User: The target is the TonB C-terminal domain-containing protein from Vibrio sp. HA2012.

Target sequence: MRPNLDTSPHNLNNRIHMKARITTPLILLCSSIAYADTTPDPVKIQRYMAVYNQIIDRKLDDVSAFKGNACELTVYLTREGHVEYVDMENQGELCRKAFNAVWSINRFPLPADWKIARELTKFRETIRP

Starting minibinder: SEERFKRRREIFEKLAEEYLDPETVEEYAEIFEVADEVVKELLEEAEDEDEREEILEFYLDLRFSIVREGLSEEDYEEFMARFAEQ

Here is the predicted structure of the unmutated complex.
């Protein structure tokens, strides 16, 4: 508990921290950085993500008309790297284009080491022209 | 090690042509073009030779992942064995 007092932004603070109370120290963890610290081979993950970002950008074509807008997608892949589900931040035209682009790509390469690959089967992509 | 990487890439490409049909090779060509651009940028930003070697190994790993998706498990094992013999 103590050495990792990383309680930075947007913690999962509303979870079941009150079940057993005996003077339990309240752990409200904001965990973005902690996830990065425990991820196996985070540099390889980052390099795969750079490829994914570029594949998506290339498929999107010209989005200069959407300058100043943003879209965040959450992409879910099967174990084989095929697109299984895509969650859109909003229903704006930029997000609809990004959604269609991801489904048009349909498959993203995954590393052979499953401990690394499973971290890439759910990824977020932000498009900000 | 740049020369070793180029030789390994050439071996990879020749073997891939033996196992993948031309239509599949064309589908993967777009991904490989993207990967080349990403790797180029990563190499330009690399701080030392160890990092460059890691980036080049990542690039090969990426190419193998794409072949793995395009082949049966049996063909992929044969591909890897032949690649390792080079």
């Amino acid at each position: 508990m103590r050495p990792n007092l990383d309680t930075s932004p947007h913690n999962l603070n509303n979870r079941i921290h009150m079940k057993a109370r005996i003077t339990t120290p309240l752990i409200l963890l904001c965990s973005s950085i902690a996830y990065a610290d425990t991820t196996p081979d985070p540099v390889k993950i980052q390099r795969y993500m750079a490829v994914y970002n570029q594949i998506i950008d290339r498929k999107l074509d010209d989005v200069s008309a959407f300058k100043g807008n943003a879209c965040e997608l959450t992409v879910y892949l099967t174990r084989e790297g095929h697109v299984e589900y895509v969650d859109m931040e909003n229903q704006g035209e930029l997000c609809r284009k990004a959604f269609n682009a991801v489904w048009s790509i349909n498959r993203f390469p995954l590393p052979a080491d499953w401990k690394i690959a499973r971290e890439l089967t759910k990824f977020r992509e932000t498009i900000r022209p | 090690s740049e020369e070793r990487f180029k030789r390994r890439r050439e071996i990879f490409e020749k073997l891939a042509e033996e196992y993948l049909d031309p239509e599949t090779v064309e589908e993967y060509a777009e991904i490989f073009e993207v990967a080349d651009e990403v790797v180029k940028e990563l190499l330009e930003e690399a701080e030392d030779e160890d990092e460059r070697e890691e980036i080049l190994e990542f690039y090969l790993d990426l190419r193998f992942s794409i072949v793995r998706e395009g082949l049966s498990e049996e063909d992929y094992e044969e591909f890897m064995a032949r690649f390792a013999e080079q």

Reply: All structures and binding outcomes here are computed predictions, not measurements.

User: With the starting design as the template, what does binder Leu62 to Gln do?

Reply: Leu62, on helix 3, rests against the target's Tyr48 and Pro109. The mutant is predicted to bind much more weakly, so the edit is dropped. No reliable bound arrangement emerges. A polar amide is probably a poor partner for these two rings, where it would shed water with little compensation.

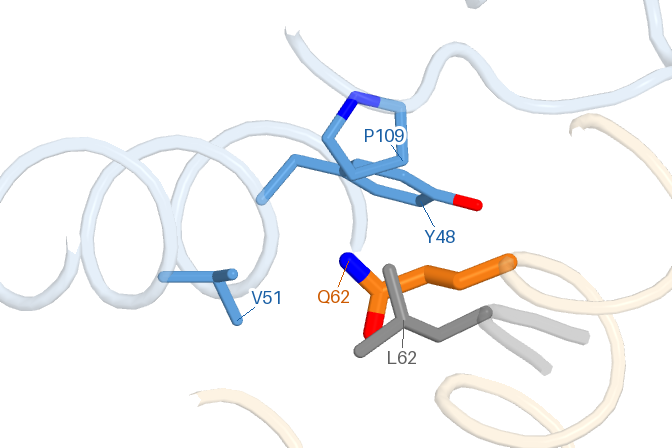
Binder Leu62 to Gln, with the old side chain in gray, the new one in orange, and target Tyr48, Val51 and Pro109 in blue. In every panel, a dashed line is a polar contact in that particular model; the text counts only contacts that most of the models share.

User: What about binder Glu54 to Met?

Reply: Glu54, also on helix 3, only grazes the target's Arg47. Predicted binding is much weaker, and the template stays. The mutant cannot be placed on the target with confidence. Losing a negative charge near the arginine may matter, though so slight a contact hardly explains the size of the drop.

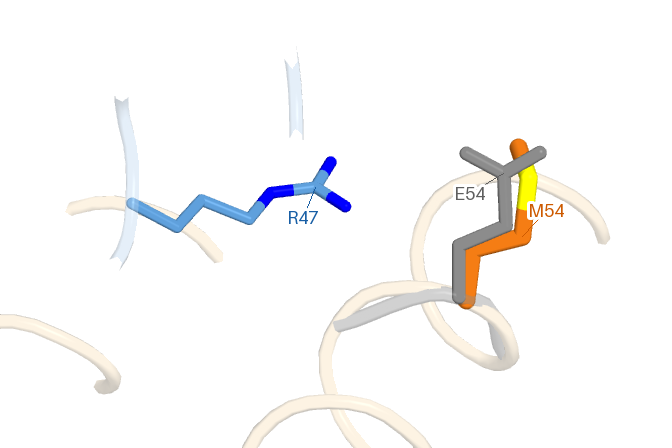
Binder Glu54 to Met near target Arg47, with the mutant laid onto the template's pose.

User: How does binder Glu33 to Asp fare?

Reply: Glu33, on helix 2, lies against the target's Arg58 and forms a salt bridge with it. The mutant is predicted to bind about as tightly as the template, which keeps Glu33. The shorter Asp scarcely reaches Arg58, but contacts appear elsewhere, including a salt bridge from binder Glu51 to target Arg47. These may offset the loss, or the original bridge may contribute little.

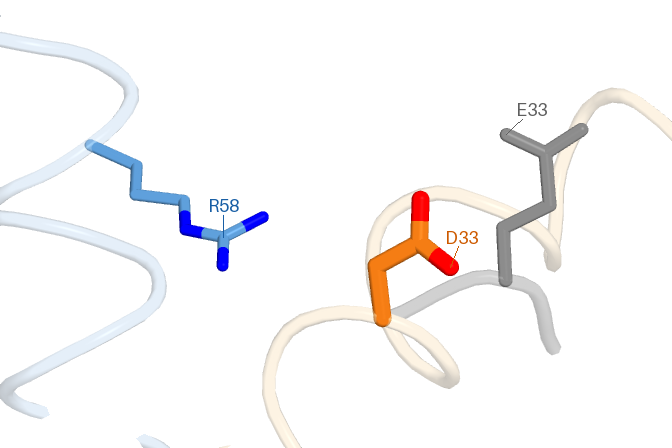
Binder Glu33 to Asp beside target Arg58.

User: And binder Tyr28 to Glu?

Reply: Tyr28, on helix 2, leans on the target's Arg107. Predicted binding is essentially unchanged, and the edit is not kept. Glu28 makes a salt bridge with the same arginine, so charge pairing appears to be worth about as much here as contact with an aromatic ring.

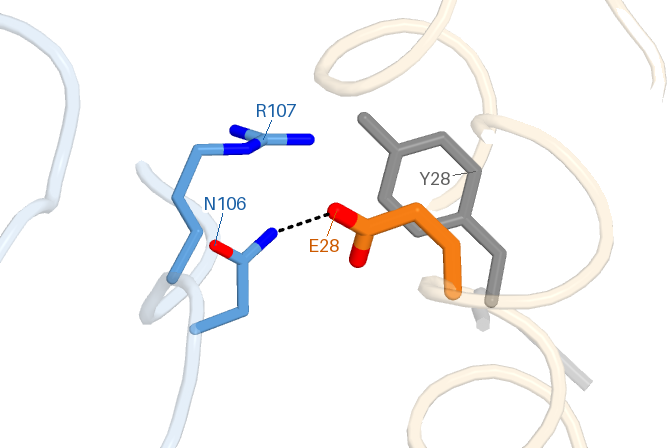
Binder Tyr28 to Glu with target Asn106 and Arg107.

User: What happens with binder Leu62 to Met?

Reply: This is again the leucine that meets target Tyr48 and Pro109. The mutant is predicted to bind more tightly and becomes the template. Met62 keeps both partners, reaches target Val51, and hydrogen bonds to Tyr48 through its backbone. Binder Phe58 loses Val51, while binder Glu51 pairs with target Arg47 and binder Asp61 gains contacts with target Lys44 and Ala112. A longer, flexible side chain that remains nonpolar probably fits this patch better.

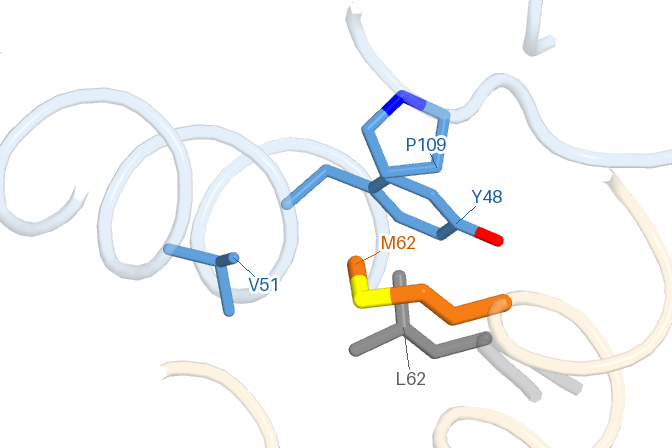
Binder Leu62 to Met among target Tyr48, Val51 and Pro109.

User: What does binder Leu42 to Phe do?

Reply: Leu42, on helix 2, sits against the target's Arg47. There is little change in predicted binding, so Leu42 stays. The ring touches both Arg47 and target Ala50, and binder Phe58 regains target Val51. The site seems to have room for a larger nonpolar group without rewarding it.

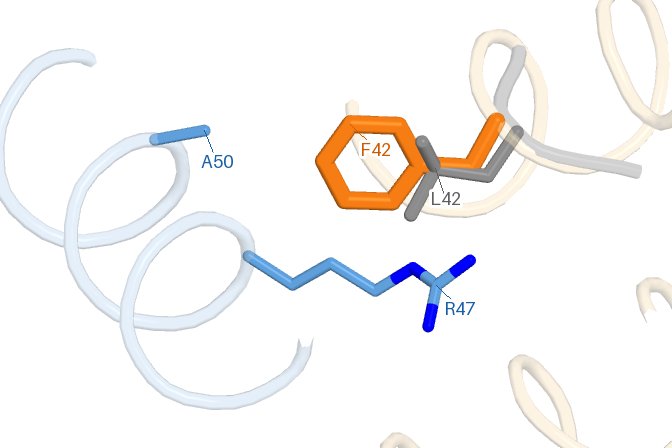
Binder Leu42 to Phe next to target Arg47 and Ala50.

User: How about binder Ile55 to Ser?

Reply: The binder's Ile55, on helix 3, makes only glancing contact with target Arg47. This mutant is predicted to bind far more weakly and is set aside. Ser is just as marginal a partner for Arg47, but binder Glu51 loses its bridge to that arginine, and binder Asp61 loses contacts with target Lys44 and Ala112, although others form elsewhere. The isoleucine may help support the binder's helices, a job for which small, polar serine is ill suited.

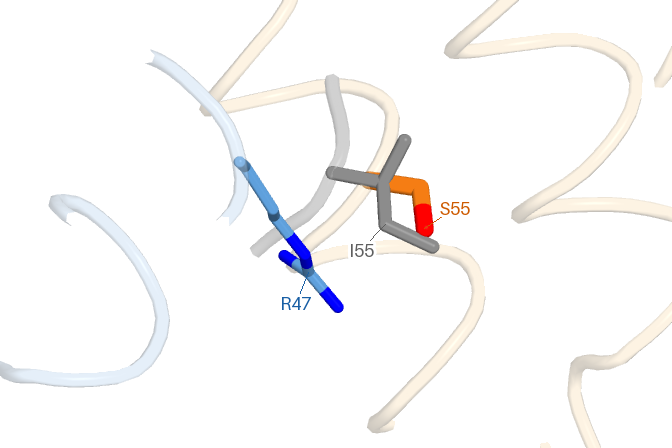
Binder Ile55 to Ser near target Arg47.

User: And binder Leu42 to Lys?

Reply: Leu42 still lies against target Arg47 in the template. Binding is predicted to be much weaker, so the leucine remains. Lys42 merely brushes target Ala50, and the binder shifts, separating its Ile31 from target Ile55 and its Glu51 from target Arg47. Since both Leu and Phe are tolerated, the likely problem is a positive charge beside the arginine.

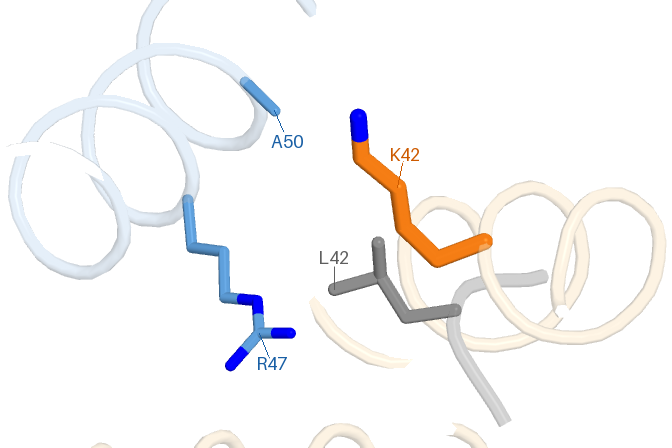
Binder Leu42 to Lys with target Arg47 and Ala50.

User: What comes of binder Phe83 to Leu?

Reply: Phe83, on helix 4, has no lasting contact with the target. The mutant is predicted to bind more tightly, and Leu83 joins Met62 in the template. The leucine also stays off the target, yet binder Glu27 now rests on target Arg107 and binder Glu69 hydrogen bonds to the backbone of target Leu110. Altered packing inside the binder could be responsible, but no direct contact explains the gain.

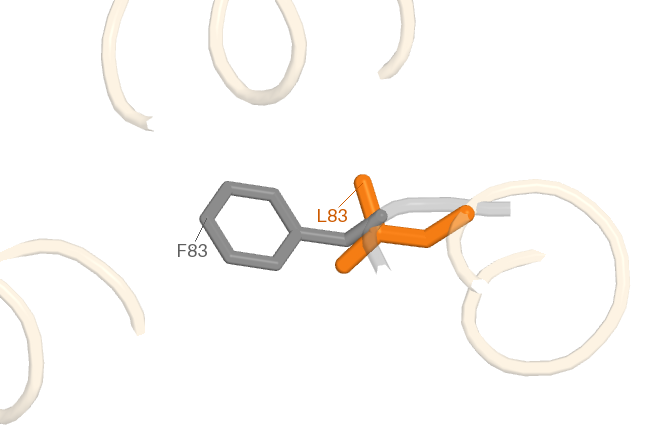
Binder Phe83 to Leu, with the old binder laid onto the new pose and no target residue close enough to draw.

User: What if the binder takes Asp50 to Glu, Leu56 to Tyr and Glu57 to Asp together?

Reply: All three are on helix 3, and none consistently touches the target. The combination is predicted to bind more weakly, leaving the template as it is. The new residues make no steady target contacts either. Binder Glu27 trades target Arg107 for Asn106, giving up a salt bridge, and binder Ser65 trades target Pro109 for the backbone of Leu110. The effect looks indirect and cannot be assigned to one edit.

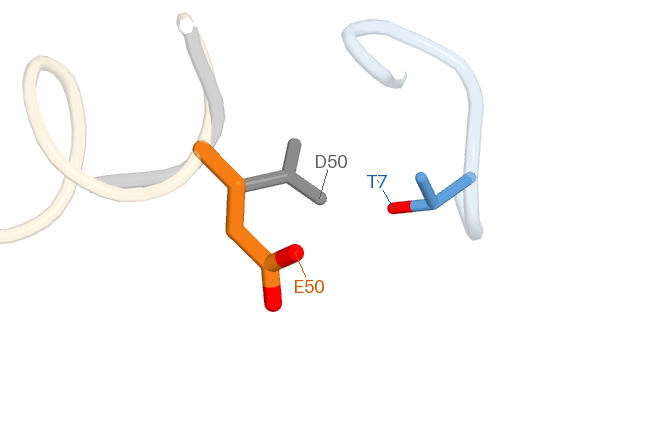
Binder Asp50 to Glu with target Thr7, the old binder laid onto the new pose.

User: What about binder Arg52 to Lys?

Reply: Arg52, on helix 3, has no regular partner on the target. Predicted binding holds about level, and the edit is not carried forward. Lys52 finds no partner either, and keeping the positive charge probably makes this a mild swap.

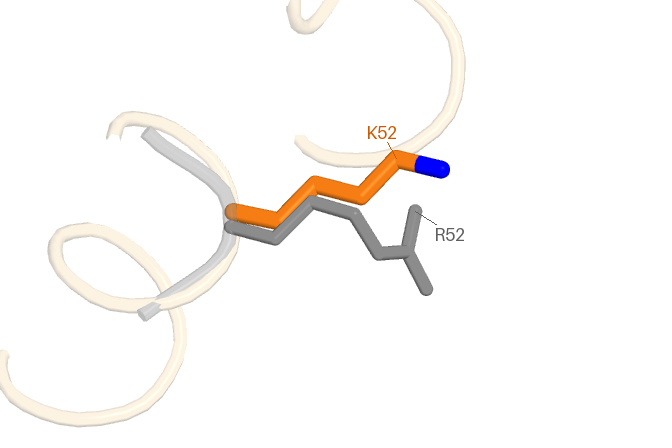
Binder Arg52 to Lys, with no target residue near enough to show.

User: How does binder Ile31 to Leu turn out?

Reply: Ile31, on helix 2, nestles against target Ile55 and Pro109. The mutant is predicted to bind much more weakly, so the template keeps Ile31. Leu touches the same residues, but the binder moves: its Val34 leaves target Val51, and its Asp61 loses contacts with target Lys44 and Ala112. Leucine's shape may fit here only at the cost of the wider interface, even though its size matches isoleucine's.

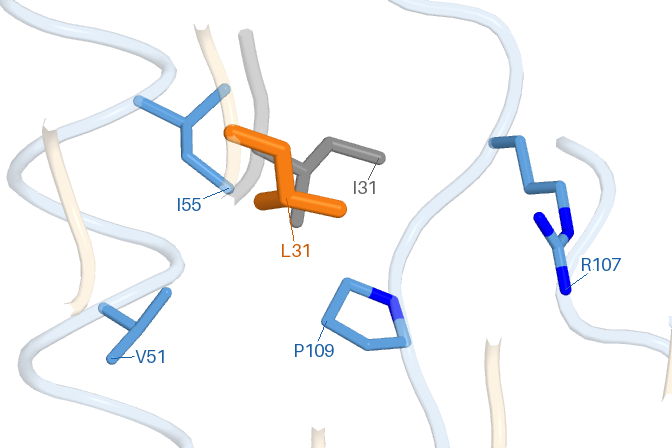
Binder Ile31 to Leu among target Val51, Ile55, Arg107 and Pro109.

User: And binder Asp50 to Glu by itself?

Reply: Asp50 makes no sustained contact with the target. This mutant is predicted to bind much like the template and is not adopted. Glu50 likewise stays clear. The earlier triple mutant's loss therefore probably involves Leu56 to Tyr, Glu57 to Asp, or the edits acting together.

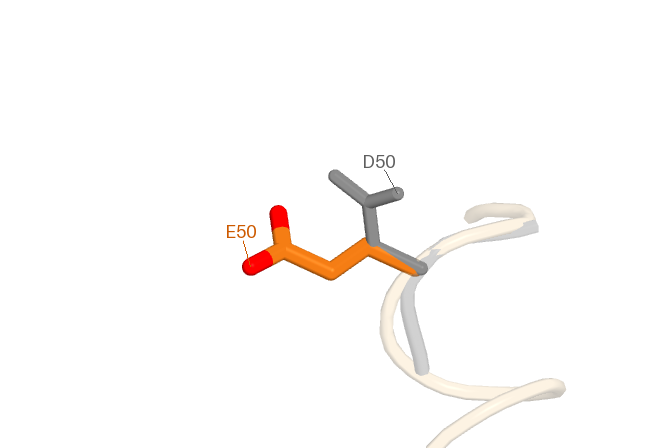
Binder Asp50 to Glu, with no target residue within drawing range.

User: What do binder Arg8 to Lys, Ile31 to Gln and Glu57 to Asp do together?

Reply: Arg8 on helix 1 and Glu57 on helix 3 lack steady target contacts, while Ile31 meets target Ile55 and Pro109. The mutant is predicted to bind more tightly, and all three edits enter the template. Lys8 and Asp57 remain off the target. Gln31 lets go of Pro109, keeps Ile55 and hydrogen bonds to the backbone of target Arg107. Binder Ser65 gains hydrogen bonds to target Tyr48, Arg107 and Leu110, while binder Glu27 and Tyr28 lose contacts with Arg107. An amide that finds a backbone partner is a plausible cause, but no mutant isolates it.

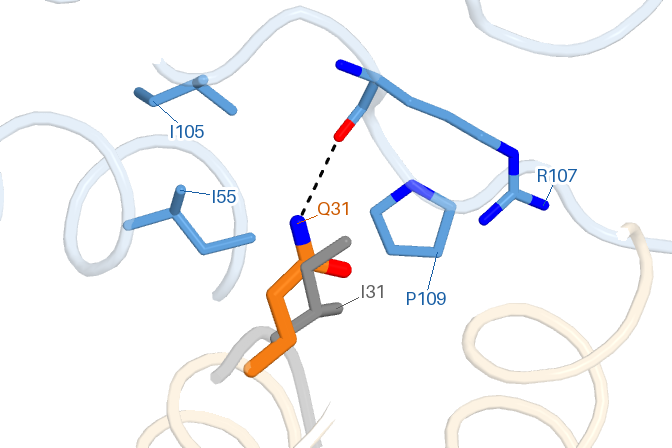
Binder Ile31 to Gln with target Ile55, Ile105, Arg107 and Pro109.

User: How about binder Glu54 to Asp?

Reply: Glu54 only skims target Arg47. Predicted binding stays about the same, so Glu54 remains. Asp54 forms a salt bridge with Arg47, to no evident benefit. Set beside the Met mutant, this suggests that negative charge matters more here than side chain length.

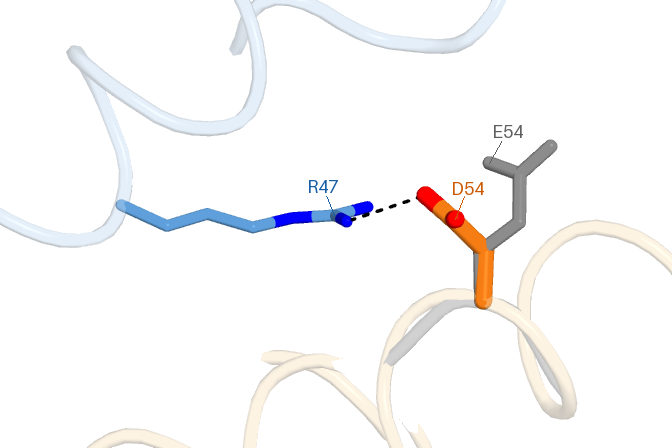
Binder Glu54 to Asp near target Arg47, with the old binder laid onto the new pose.

User: What happens with binder Glu33 to Tyr, Glu37 to Asp and Glu54 to Arg?

Reply: On helix 2, Glu33 and Glu37 both form salt bridges with target Arg58, and Glu37 also hydrogen bonds to target Gln54. Binder Glu54 grazes target Arg47. The mutant is predicted to bind far more weakly, and none of the edits is kept. Its placement is too uncertain to describe new contacts. Removing one acid near Arg58, shortening another and putting a positive charge near Arg47 probably spoils the charge match, though each edit's share is unknown.

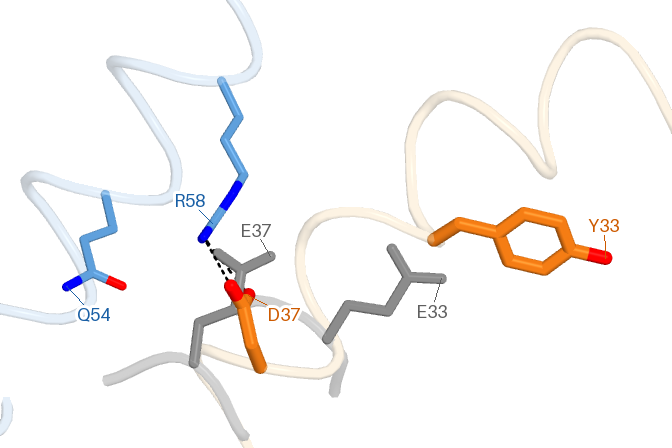
Binder Glu37 to Asp and Glu33 to Tyr with target Gln54 and Arg58.

User: Which design comes out best overall?

Reply: It is the template carrying Arg8 to Lys, Ile31 to Gln, Glu57 to Asp, Leu62 to Met and Phe83 to Leu. It is predicted to bind much more tightly than the starting design, with a confidently modelled interface.

Final sequence: SEERFKRKREIFEKLAEEYLDPETVEEYAEQFEVADEVVKELLEEAEDEDEREEILDFYLDMRFSIVREGLSEEDYEEFMARLAEQ

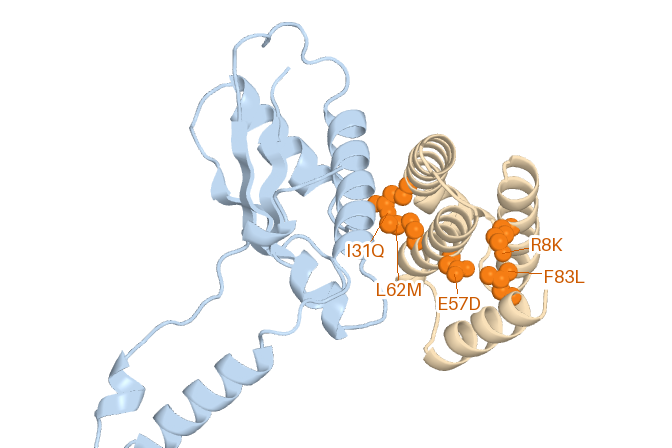
The whole final complex, with the target in pale blue, the binder in pale orange, and side chains that differ from the start as orange spheres.

User: So what does this target want from a binder?

Reply: The predictions favor a nonpolar center built from helices 2 and 3. Binder Val34 and Val38 cover the target helix around Val51, while binder Leu42 and Phe58 lie against target Arg47. Binder position 62 does best with flexible, nonpolar Met, spanning target Tyr48, Val51 and Pro109.

Around that center, they favor acids facing the target's positive charges: binder Glu33 and Glu37 at Arg58, binder Asp61 at Lys44, binder Glu69 at Arg107, and Glu or Asp at binder position 54 near Arg47. The target loop from Arg107 to Leu110 offers backbone hydrogen bonds to binder Gln31 and Ser65, and a proline for binder Ile66 to rest on, though Gln31 is supported only in combination with other edits.

The predictions argue against Gln at binder position 62, Lys at 42, Leu at 31, Ser at 55 and loss of the acid at 54. They also favor Leu over Phe at 83, so residues that make no steady contact with the target deserve attention too.